# Side-chain swaps in a minibinder against a bacterial PIN domain protein

The starting design was a helical minibinder of 84 residues that laid its first and fourth helices against a bacterial PIN domain-containing protein.

Target sequence: MKLVLDTNVLIAAFIAKGMCSKVVEHCLIVHSPITSDFILNELHEKLTVKFKYSLEDAGEVINLLRSRMQVVIPIPLNAPVCRDSDDDMILATAIAGEAVCIITGDKDLLILKMFESIQIIDPKEFAASEEMLK

Starting binder sequence: SNEEQKMFLGYLIYLIETDDDDTEATRKLKEKVNEMAEKPPEEVSIELLEEVADILEKLIEEKGGFYDDAYEFALRVIEEKKNQ

In silico complex, binder last:
């Protein structure tokens, strides 16, 4: 299925290398992940500025994701939805990519539960739903 | 390793900066993270790391998945330090 991986999930996957790493890998193999330059640029900034990745190492991460995901241009929402406009960009990415699901750790997105038929689910709950019948 | 412990500290700082909530648990986490940041990795005690893990566990109960990977990361750092 088409889905969006929020920036915080991608950061946890590359930095903490726990459950989010398994979720991202699973999605790259089994599903059709959607992203945007908004997400990829936010990830690049955090990797380089916060986590001190070299430009080469951060570029390799971005290039990997760009090669494995569908990159879309976010479609602006008709009106603000979230308290943080950056969260609205995650919704806008999902709409533009026709995603059916957003995987995020962000409580401000998770409180919506669903937006325009797009399910919003945390990584642990998503991992459980993918593992419980396997 | 000292590198994995530094990455763990950076990840905790990232989570604190991203989480807007001001609860007793988040305030305690900030205090312990500041204590970790004041020391070189070799001077951070197992006890301090275990206090951080306990706070992360409480935050998981309050907020769900946002802190799950940080908790698992803490356990790996603690285990590695115990094996030195």
């Amino acid at each position: 299925m088409k889905l969006v991986l929020d920036t915080n999930v991608l950061i946890a996957a590359f930095i903490a290398k726990g459950m989010c790493s398994k979720v991202v890998e699973h999605c790259l193999i089994v599903h059709s992940p959607i992203t945007s330059d908004f997400i990829l640029n936010e990830l690049h900034e955090k990797l380089t500025v916060k986590f001190k990745y070299s430009l080469e190492d951060a570029g390799e991460v971005i290039n990997l994701l760009r090669s494995r995901m569908q990159v879309v241009i976010p479609i602006p929402l008709n009106a603000p939805v979230c308290r943080d406009s950056d969260d609205d960009m995650i919704l806008a990415t999902a709409i533009a990519g026709e995603a059916v699901c957003i995987i995020t750790g962000d409580k401000d997105l998770l409180i919506l539960k669903m937006f325009e038929s797009i399910q919003i689910i945390d990584p642990k709950e998503f991992a459980a739903s993918e593992e419980m019948l396997k | 390793s000292n590198e994995e412990q530094k990455m763990f500290l950076g990840y905790l700082i990232y989570l604190i900066e991203t989480d807007d909530d001001d609860t007793e648990a988040t305030r305690k986490l900030k205090e312990k993270v500041n204590e970790m940041a004041e020391k070189p990795p070799e001077e951070v005690s197992i006890e301090l790391l275990e206090e951080v893990a306990d706070i992360l566990e409480k935050l998981i109960e309050e907020k769900g998945g946002f802190y799950d990977d940080a908790y698992e990361f803490a356990l790996r750092v603690i285990e590695e330090k115990k094996n030195q």

On binder helix 1, Met7, Tyr11 and Tyr14 covered a hydrophobic patch formed by the target's Ile11, Ile15 and Phe51. On helix 4, Asp69 and Arg76 hydrogen-bonded to the target's backbone, while Asp68 paired with its Lys124.

All structures and outcomes were computed, and none was confirmed by experiment. Each variant was built on the best design so far, called the template, and compared with it.

## Histidine in place of Tyr14, tyrosine in place of Phe66, glutamate in place of Asp69

Tyr14 had touched the target's Ile11, Lys46 and Phe51, and Phe66 its Gly105. Asp69 had lain along target residues Gly18 to Cys20, bonding to their backbone. The variant scored far below the template. The new side chains kept these contacts and added others, but the binder's Tyr11 left the target's Ile11, and the Asp68 salt bridge disappeared. No single swap could be blamed.

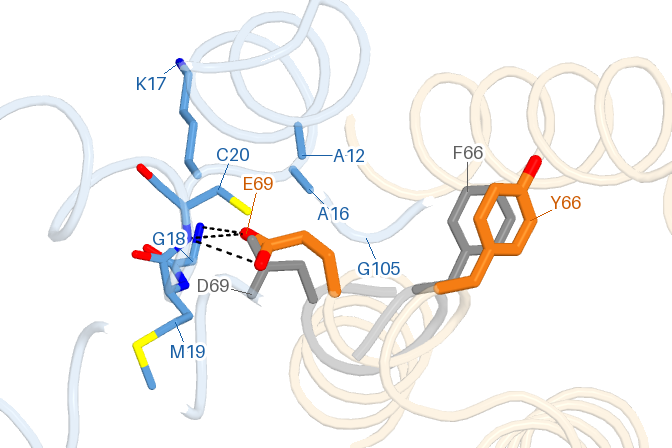
Glutamate in place of Asp69 and tyrosine in place of Phe66 (old side chains gray, new orange), with target Gly18 to Cys20 and Gly105 in blue. Each close-up shows one of several predicted models, with close polar atoms joined by dashes; some don't hold up in repeat predictions, and the text doesn't count them.

## Glutamine in place of both Glu72 and Arg76

Glu72 had grazed the target's Gly18 and Met19, while Arg76 had bonded to its Ala16 backbone. Together the swaps were predicted to destabilize the complex greatly. Neither glutamine held a steady contact, and the missing backbone bond plausibly contributed.

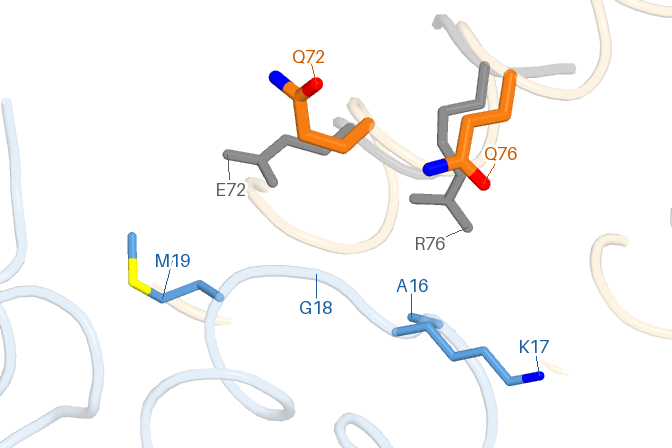
Glutamine in place of Glu72 and Arg76, near target Ala16 to Met19.

## Methionine in place of Tyr11, valine in place of Arg76

Tyr11 had spanned the target's Ile11, Ala12, Ile15, Ala16 and Phe51, and Arg76 had supplied the Ala16 bond. This pair scored far lower, and the binder could not be placed reliably. Losing either a broad ring or a long hydrogen-bond donor might have been responsible.

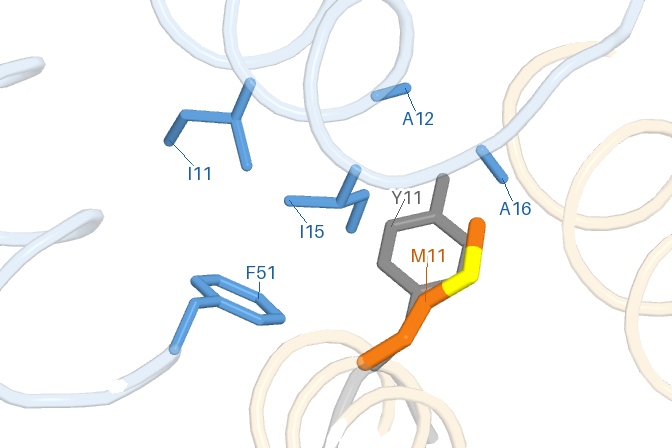
Methionine in place of Tyr11, with target Ile11, Ile15 and Phe51.

## Proline in place of Gly10, aspartate in place of Glu17, glutamate in place of Asp69

Gly10 had only brushed the target's Lys50 and Phe51, Glu17 had paired with that lysine, and Asp69 had held the backbone of target Met19 and Cys20. The score was essentially unchanged, so the template stayed. Proline rested on Phe51 and both acids kept their polar bonds, while the Asp68 salt bridge broke. Gains and losses may have cancelled.

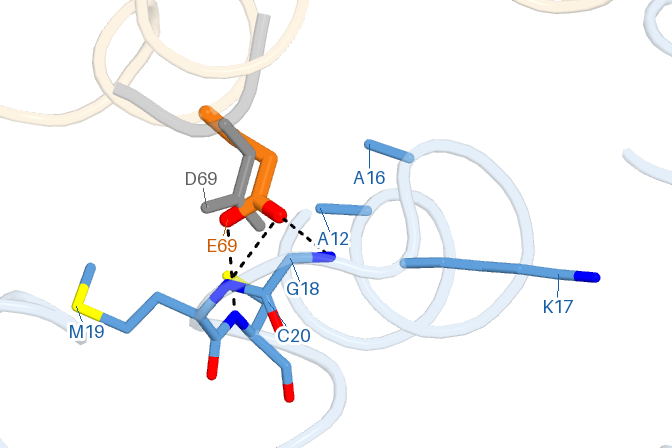
Glutamate in place of Asp69, beside target Gly18 to Cys20.

## Lysine in place of Glu72

Glu72 had made only glancing contact with the target's Gly18 and Met19. Reversing its charge was predicted to destabilize the complex. Lysine found no lasting partner, so contacts explained little, though positive charge may have been unwelcome near the target's Lys17.

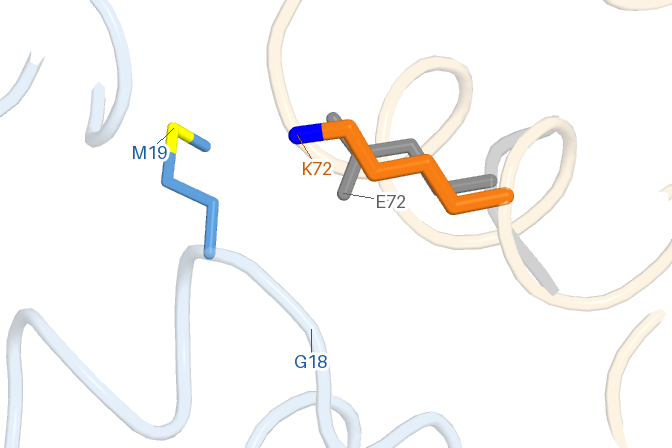
Lysine in place of Glu72, near target Gly18 and Met19.

## Glutamate in place of Asp69, methionine in place of Phe73

Asp69 had bonded to the target's backbone, and Phe73 had covered its Ile15 and Ala16. The variant fell far below the template. Glutamate preserved the backbone bonds, but methionine reached only Ala16, and the Asp68 salt bridge was lost. Uncovering Ile15 was one possible cause.

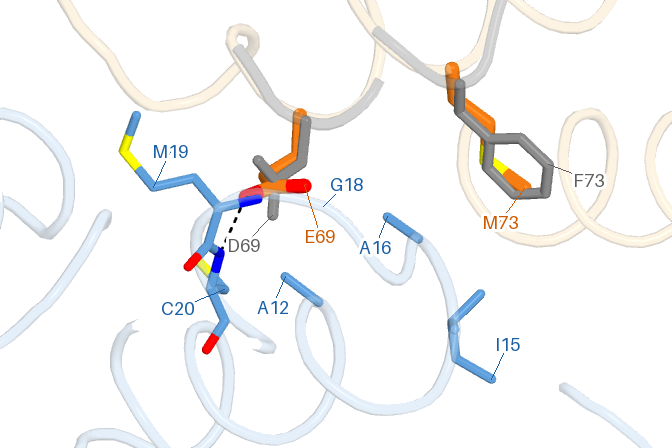
Glutamate in place of Asp69 and methionine in place of Phe73, with target Ile15, Ala16 and Gly18 to Cys20.

## Glutamate in place of Arg76

Arg76 had hydrogen-bonded to the target's Ala16 backbone. This lone swap was predicted to destabilize the complex severely. Glutamate made no persistent contact and could not donate to a carbonyl oxygen. Together with the glutamine and valine variants, this suggested a need for a long donor.

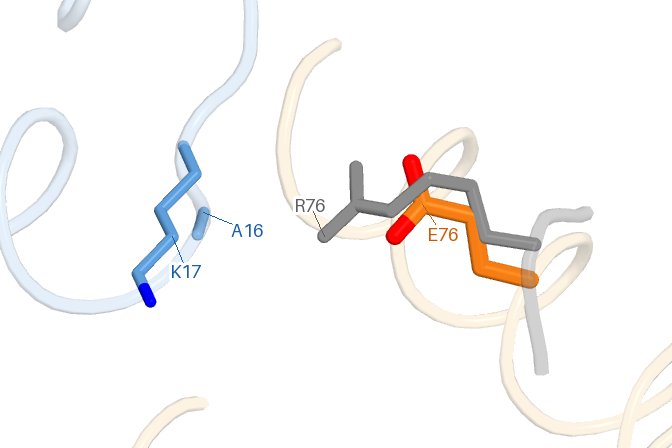
Glutamate in place of Arg76, near target Ala16 and Lys17.

## Isoleucine in place of Phe73

The Phe73 ring had rested on the target's Ile15 and Ala16. With isoleucine, the design scored far lower. Like methionine, it touched only Ala16, and the binder's Arg76 also lost its backbone bond. Hydrophobicity without the ring's reach was apparently insufficient.

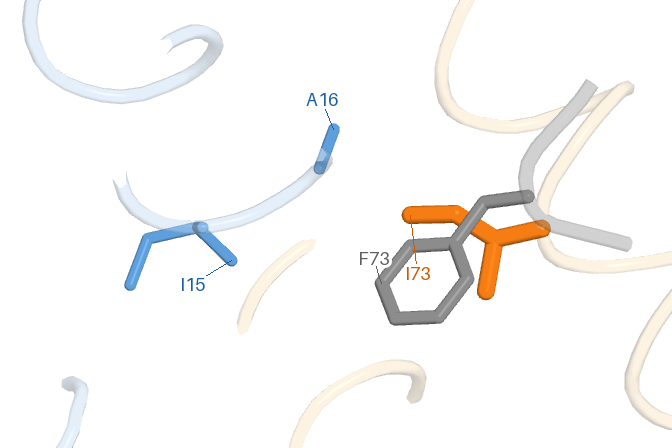
Isoleucine in place of Phe73, with target Ile15 and Ala16.

## Alanine in place of Gly10

Gly10 had scarcely met the target's Lys50 and Phe51. Alanine was predicted to stabilize the complex, and this variant became the template. Its methyl group settled against Phe51, probably filling a gap while also favoring the helix more than glycine did.

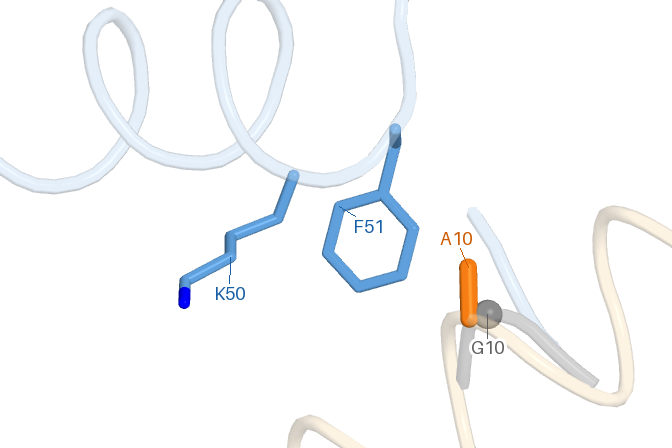
Alanine in place of Gly10, beside target Lys50 and Phe51.

## Isoleucine in place of Tyr14

In the new template, Tyr14 had contacted the target's Asn8, Ile11, Lys46 and Phe51. The swap scored far below it, and no dependable binding arrangement emerged. A short, branched side chain presumably could not cover the same surface, and the earlier histidine variant had also fared poorly.

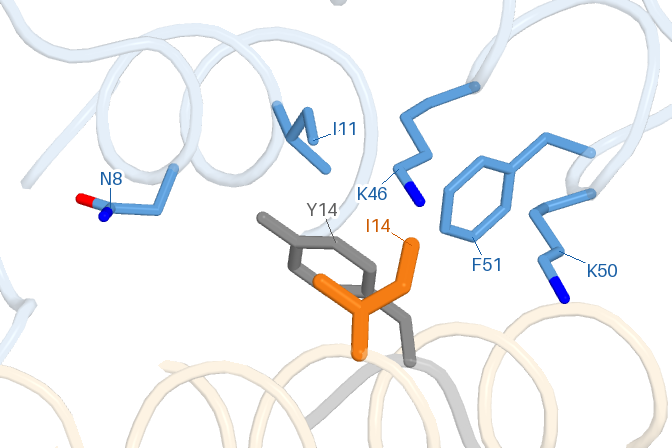
Isoleucine in place of Tyr14, with target Asn8, Ile11, Lys46 and Phe51.

## Valine in place of Ile60, glutamate in place of Asp69

Ile60, on helix 3, had made no regular target contact, whereas Asp69 had bonded to the backbone of target Met19 and Cys20. The pair scored above the template and was carried forward. Valine stayed clear of the target and glutamate kept the bonds. The binder's Phe66 gained the target's Val9 and Cys20, although binder Asp19 and Asp68 lost target Lys107 and Lys124, respectively. Helix 4 may have settled differently, but neither swap could be credited alone.

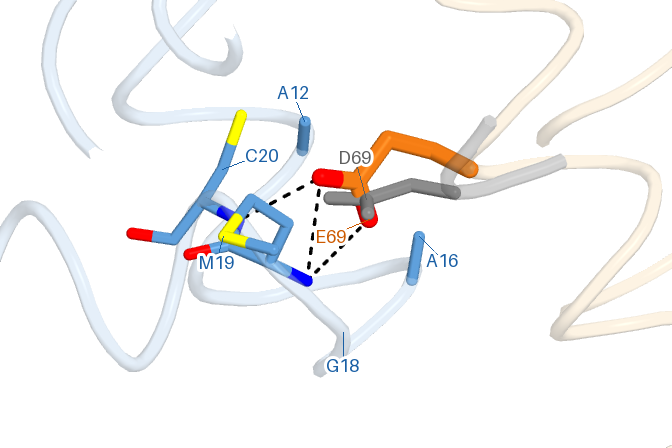
Glutamate in place of Asp69, along target Gly18 to Cys20.

## Phenylalanine in place of Met7

Met7 had nestled against the target's Ile15 and Phe51. A large destabilization of the complex was predicted. Phenylalanine kept Ile15 but exchanged Phe51 for the target's Tyr53, suggesting that a rigid ring fitted less well than a flexible chain.

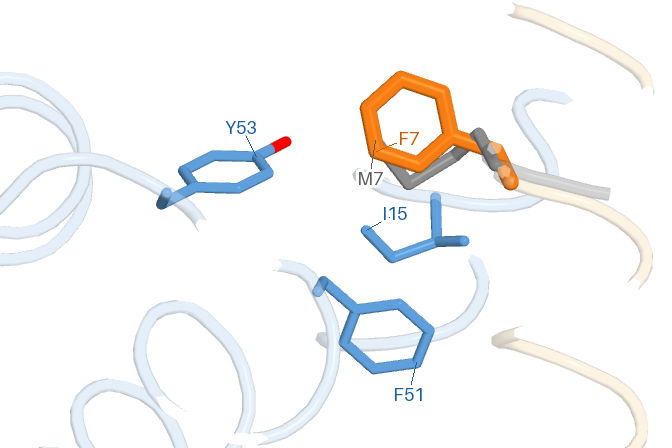
Phenylalanine in place of Met7, with target Ile15, Phe51 and Tyr53.

## Tyrosine in place of Ala10, glutamate in place of Thr18, aspartate in place of Glu69

Ala10 had touched the target's Phe51, Thr18 had lacked a steady partner, and Glu69 had held the target's backbone. The variant scored about level with the template and was not kept. Tyrosine added the target's Lys52, the new glutamate paired with its Lys46, and aspartate retained the backbone bonds. The extra contacts brought no evident net gain.

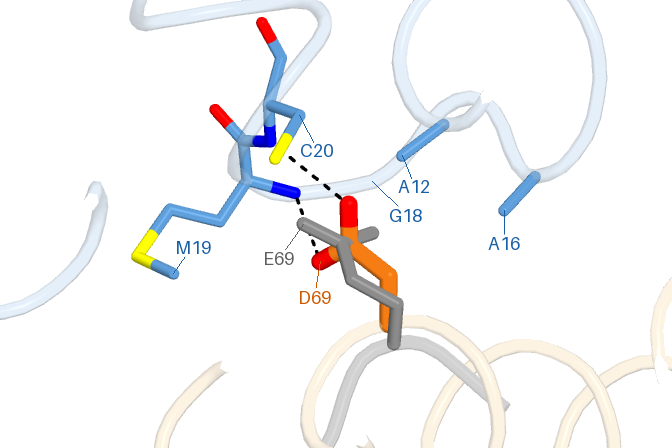
Aspartate in place of Glu69, along target Gly18 to Cys20.

## Aspartate in place of Glu17

Glu17 had formed a salt bridge with the target's Lys50. Shortening it made no appreciable difference to the score, and the template stood. The bridge survived, probably because the flexible lysine could reach either acid.

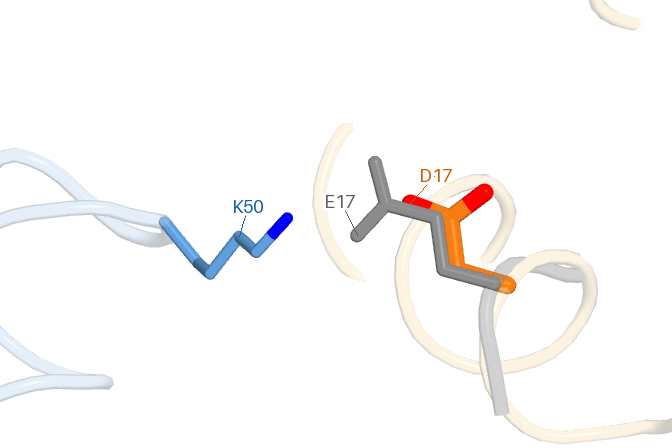
Aspartate in place of Glu17, with target Lys50.

## Leucine in place of Tyr14, glutamine in place of Glu69, glutamate in place of Phe73

Tyr14 had covered the target's Ile11 and Phe51, Glu69 its Gly18 to Cys20, and Phe73 its Ile15 and Ala16. These swaps scored far below the template, leaving the binder's position uncertain. Two rings and a backbone-binding carboxylate had gone at once, so their effects could not be separated.

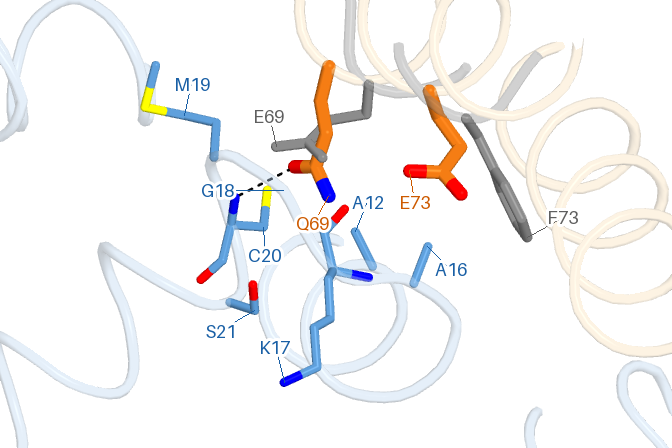
Glutamine in place of Glu69 and glutamate in place of Phe73, near target Ala16 to Cys20.

## Tyrosine in place of Phe73

Phe73 had lain across the target's Ile15 and Ala16. Predicted stability hardly changed, and phenylalanine was retained. Tyrosine preserved both contacts, supporting the inference that the aromatic ring was what mattered.

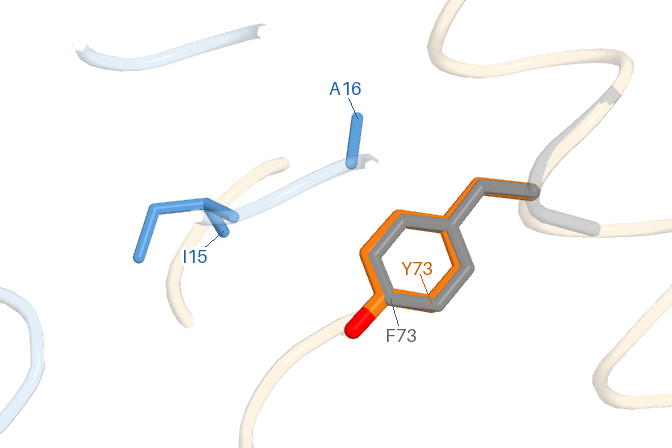
Tyrosine in place of Phe73, with target Ile15 and Ala16.

## Tyrosine in place of Ala10, lysine in place of Leu75, aspartate in place of Glu80

Ala10 had met the target's Phe51, while Leu75 and Glu80 had made no consistent target contact. The combination was predicted to stabilize the complex and became the template. Tyrosine lay against the target's Phe51 and Lys52, the other two positions stayed off the interface, and the binder's Met7 left target Ile15. Broader packing may have helped, but the same tyrosine had brought no gain in different company.

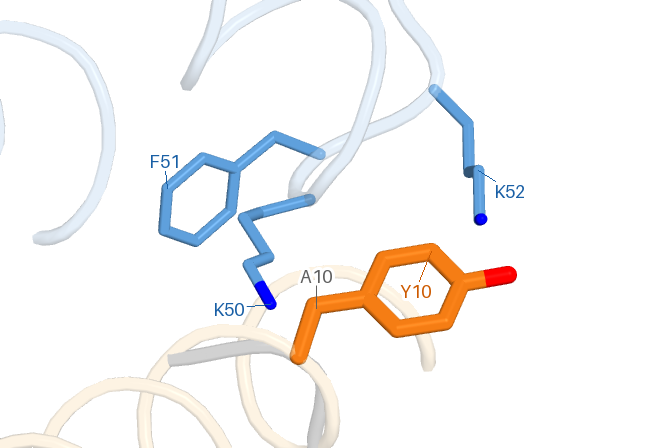
Tyrosine in place of Ala10, with target Phe51 and Lys52.

## The final design and what the target favored

This last template was the best overall. Carrying Tyr10, Val60, Glu69, Lys75 and Asp80, it scored far above the start and had a confidently predicted interface.

Final binder sequence: SNEEQKMFLYYLIYLIETDDDDTEATRKLKEKVNEMAEKPPEEVSIELLEEVADILEKLVEEKGGFYDEAYEFAKRVIEDKKNQ

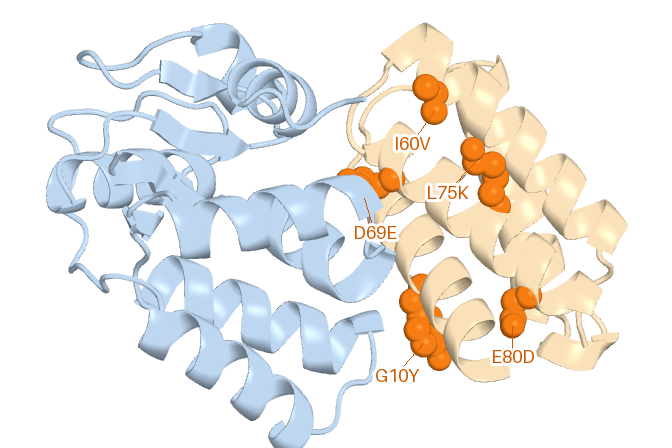
The final complex, with the target pale blue, the binder pale orange and the side chains that differ from the start as orange spheres.

The predictions favored broad coverage of the target's Ile11, Ile15, Ala16 and Phe51. On the binder, that meant tyrosine at 14, phenylalanine or tyrosine at 73, flexible methionine at 7, and alanine or tyrosine at 10 rather than glycine. Tyr11 and Phe66 also packed widely in the final model, though neither was varied alone.

Among the binder's polar positions, the models favored arginine at 76 for the target's Ala16 backbone and accepted either acid at 69 for the backbone of Met19 and Cys20. Either acid at 17 also served the target's Lys50. The predictions argued against replacing the rings at binder positions 14 and 73 with aliphatic chains, placing phenylalanine at 7 or lysine at 72, and giving up Arg76.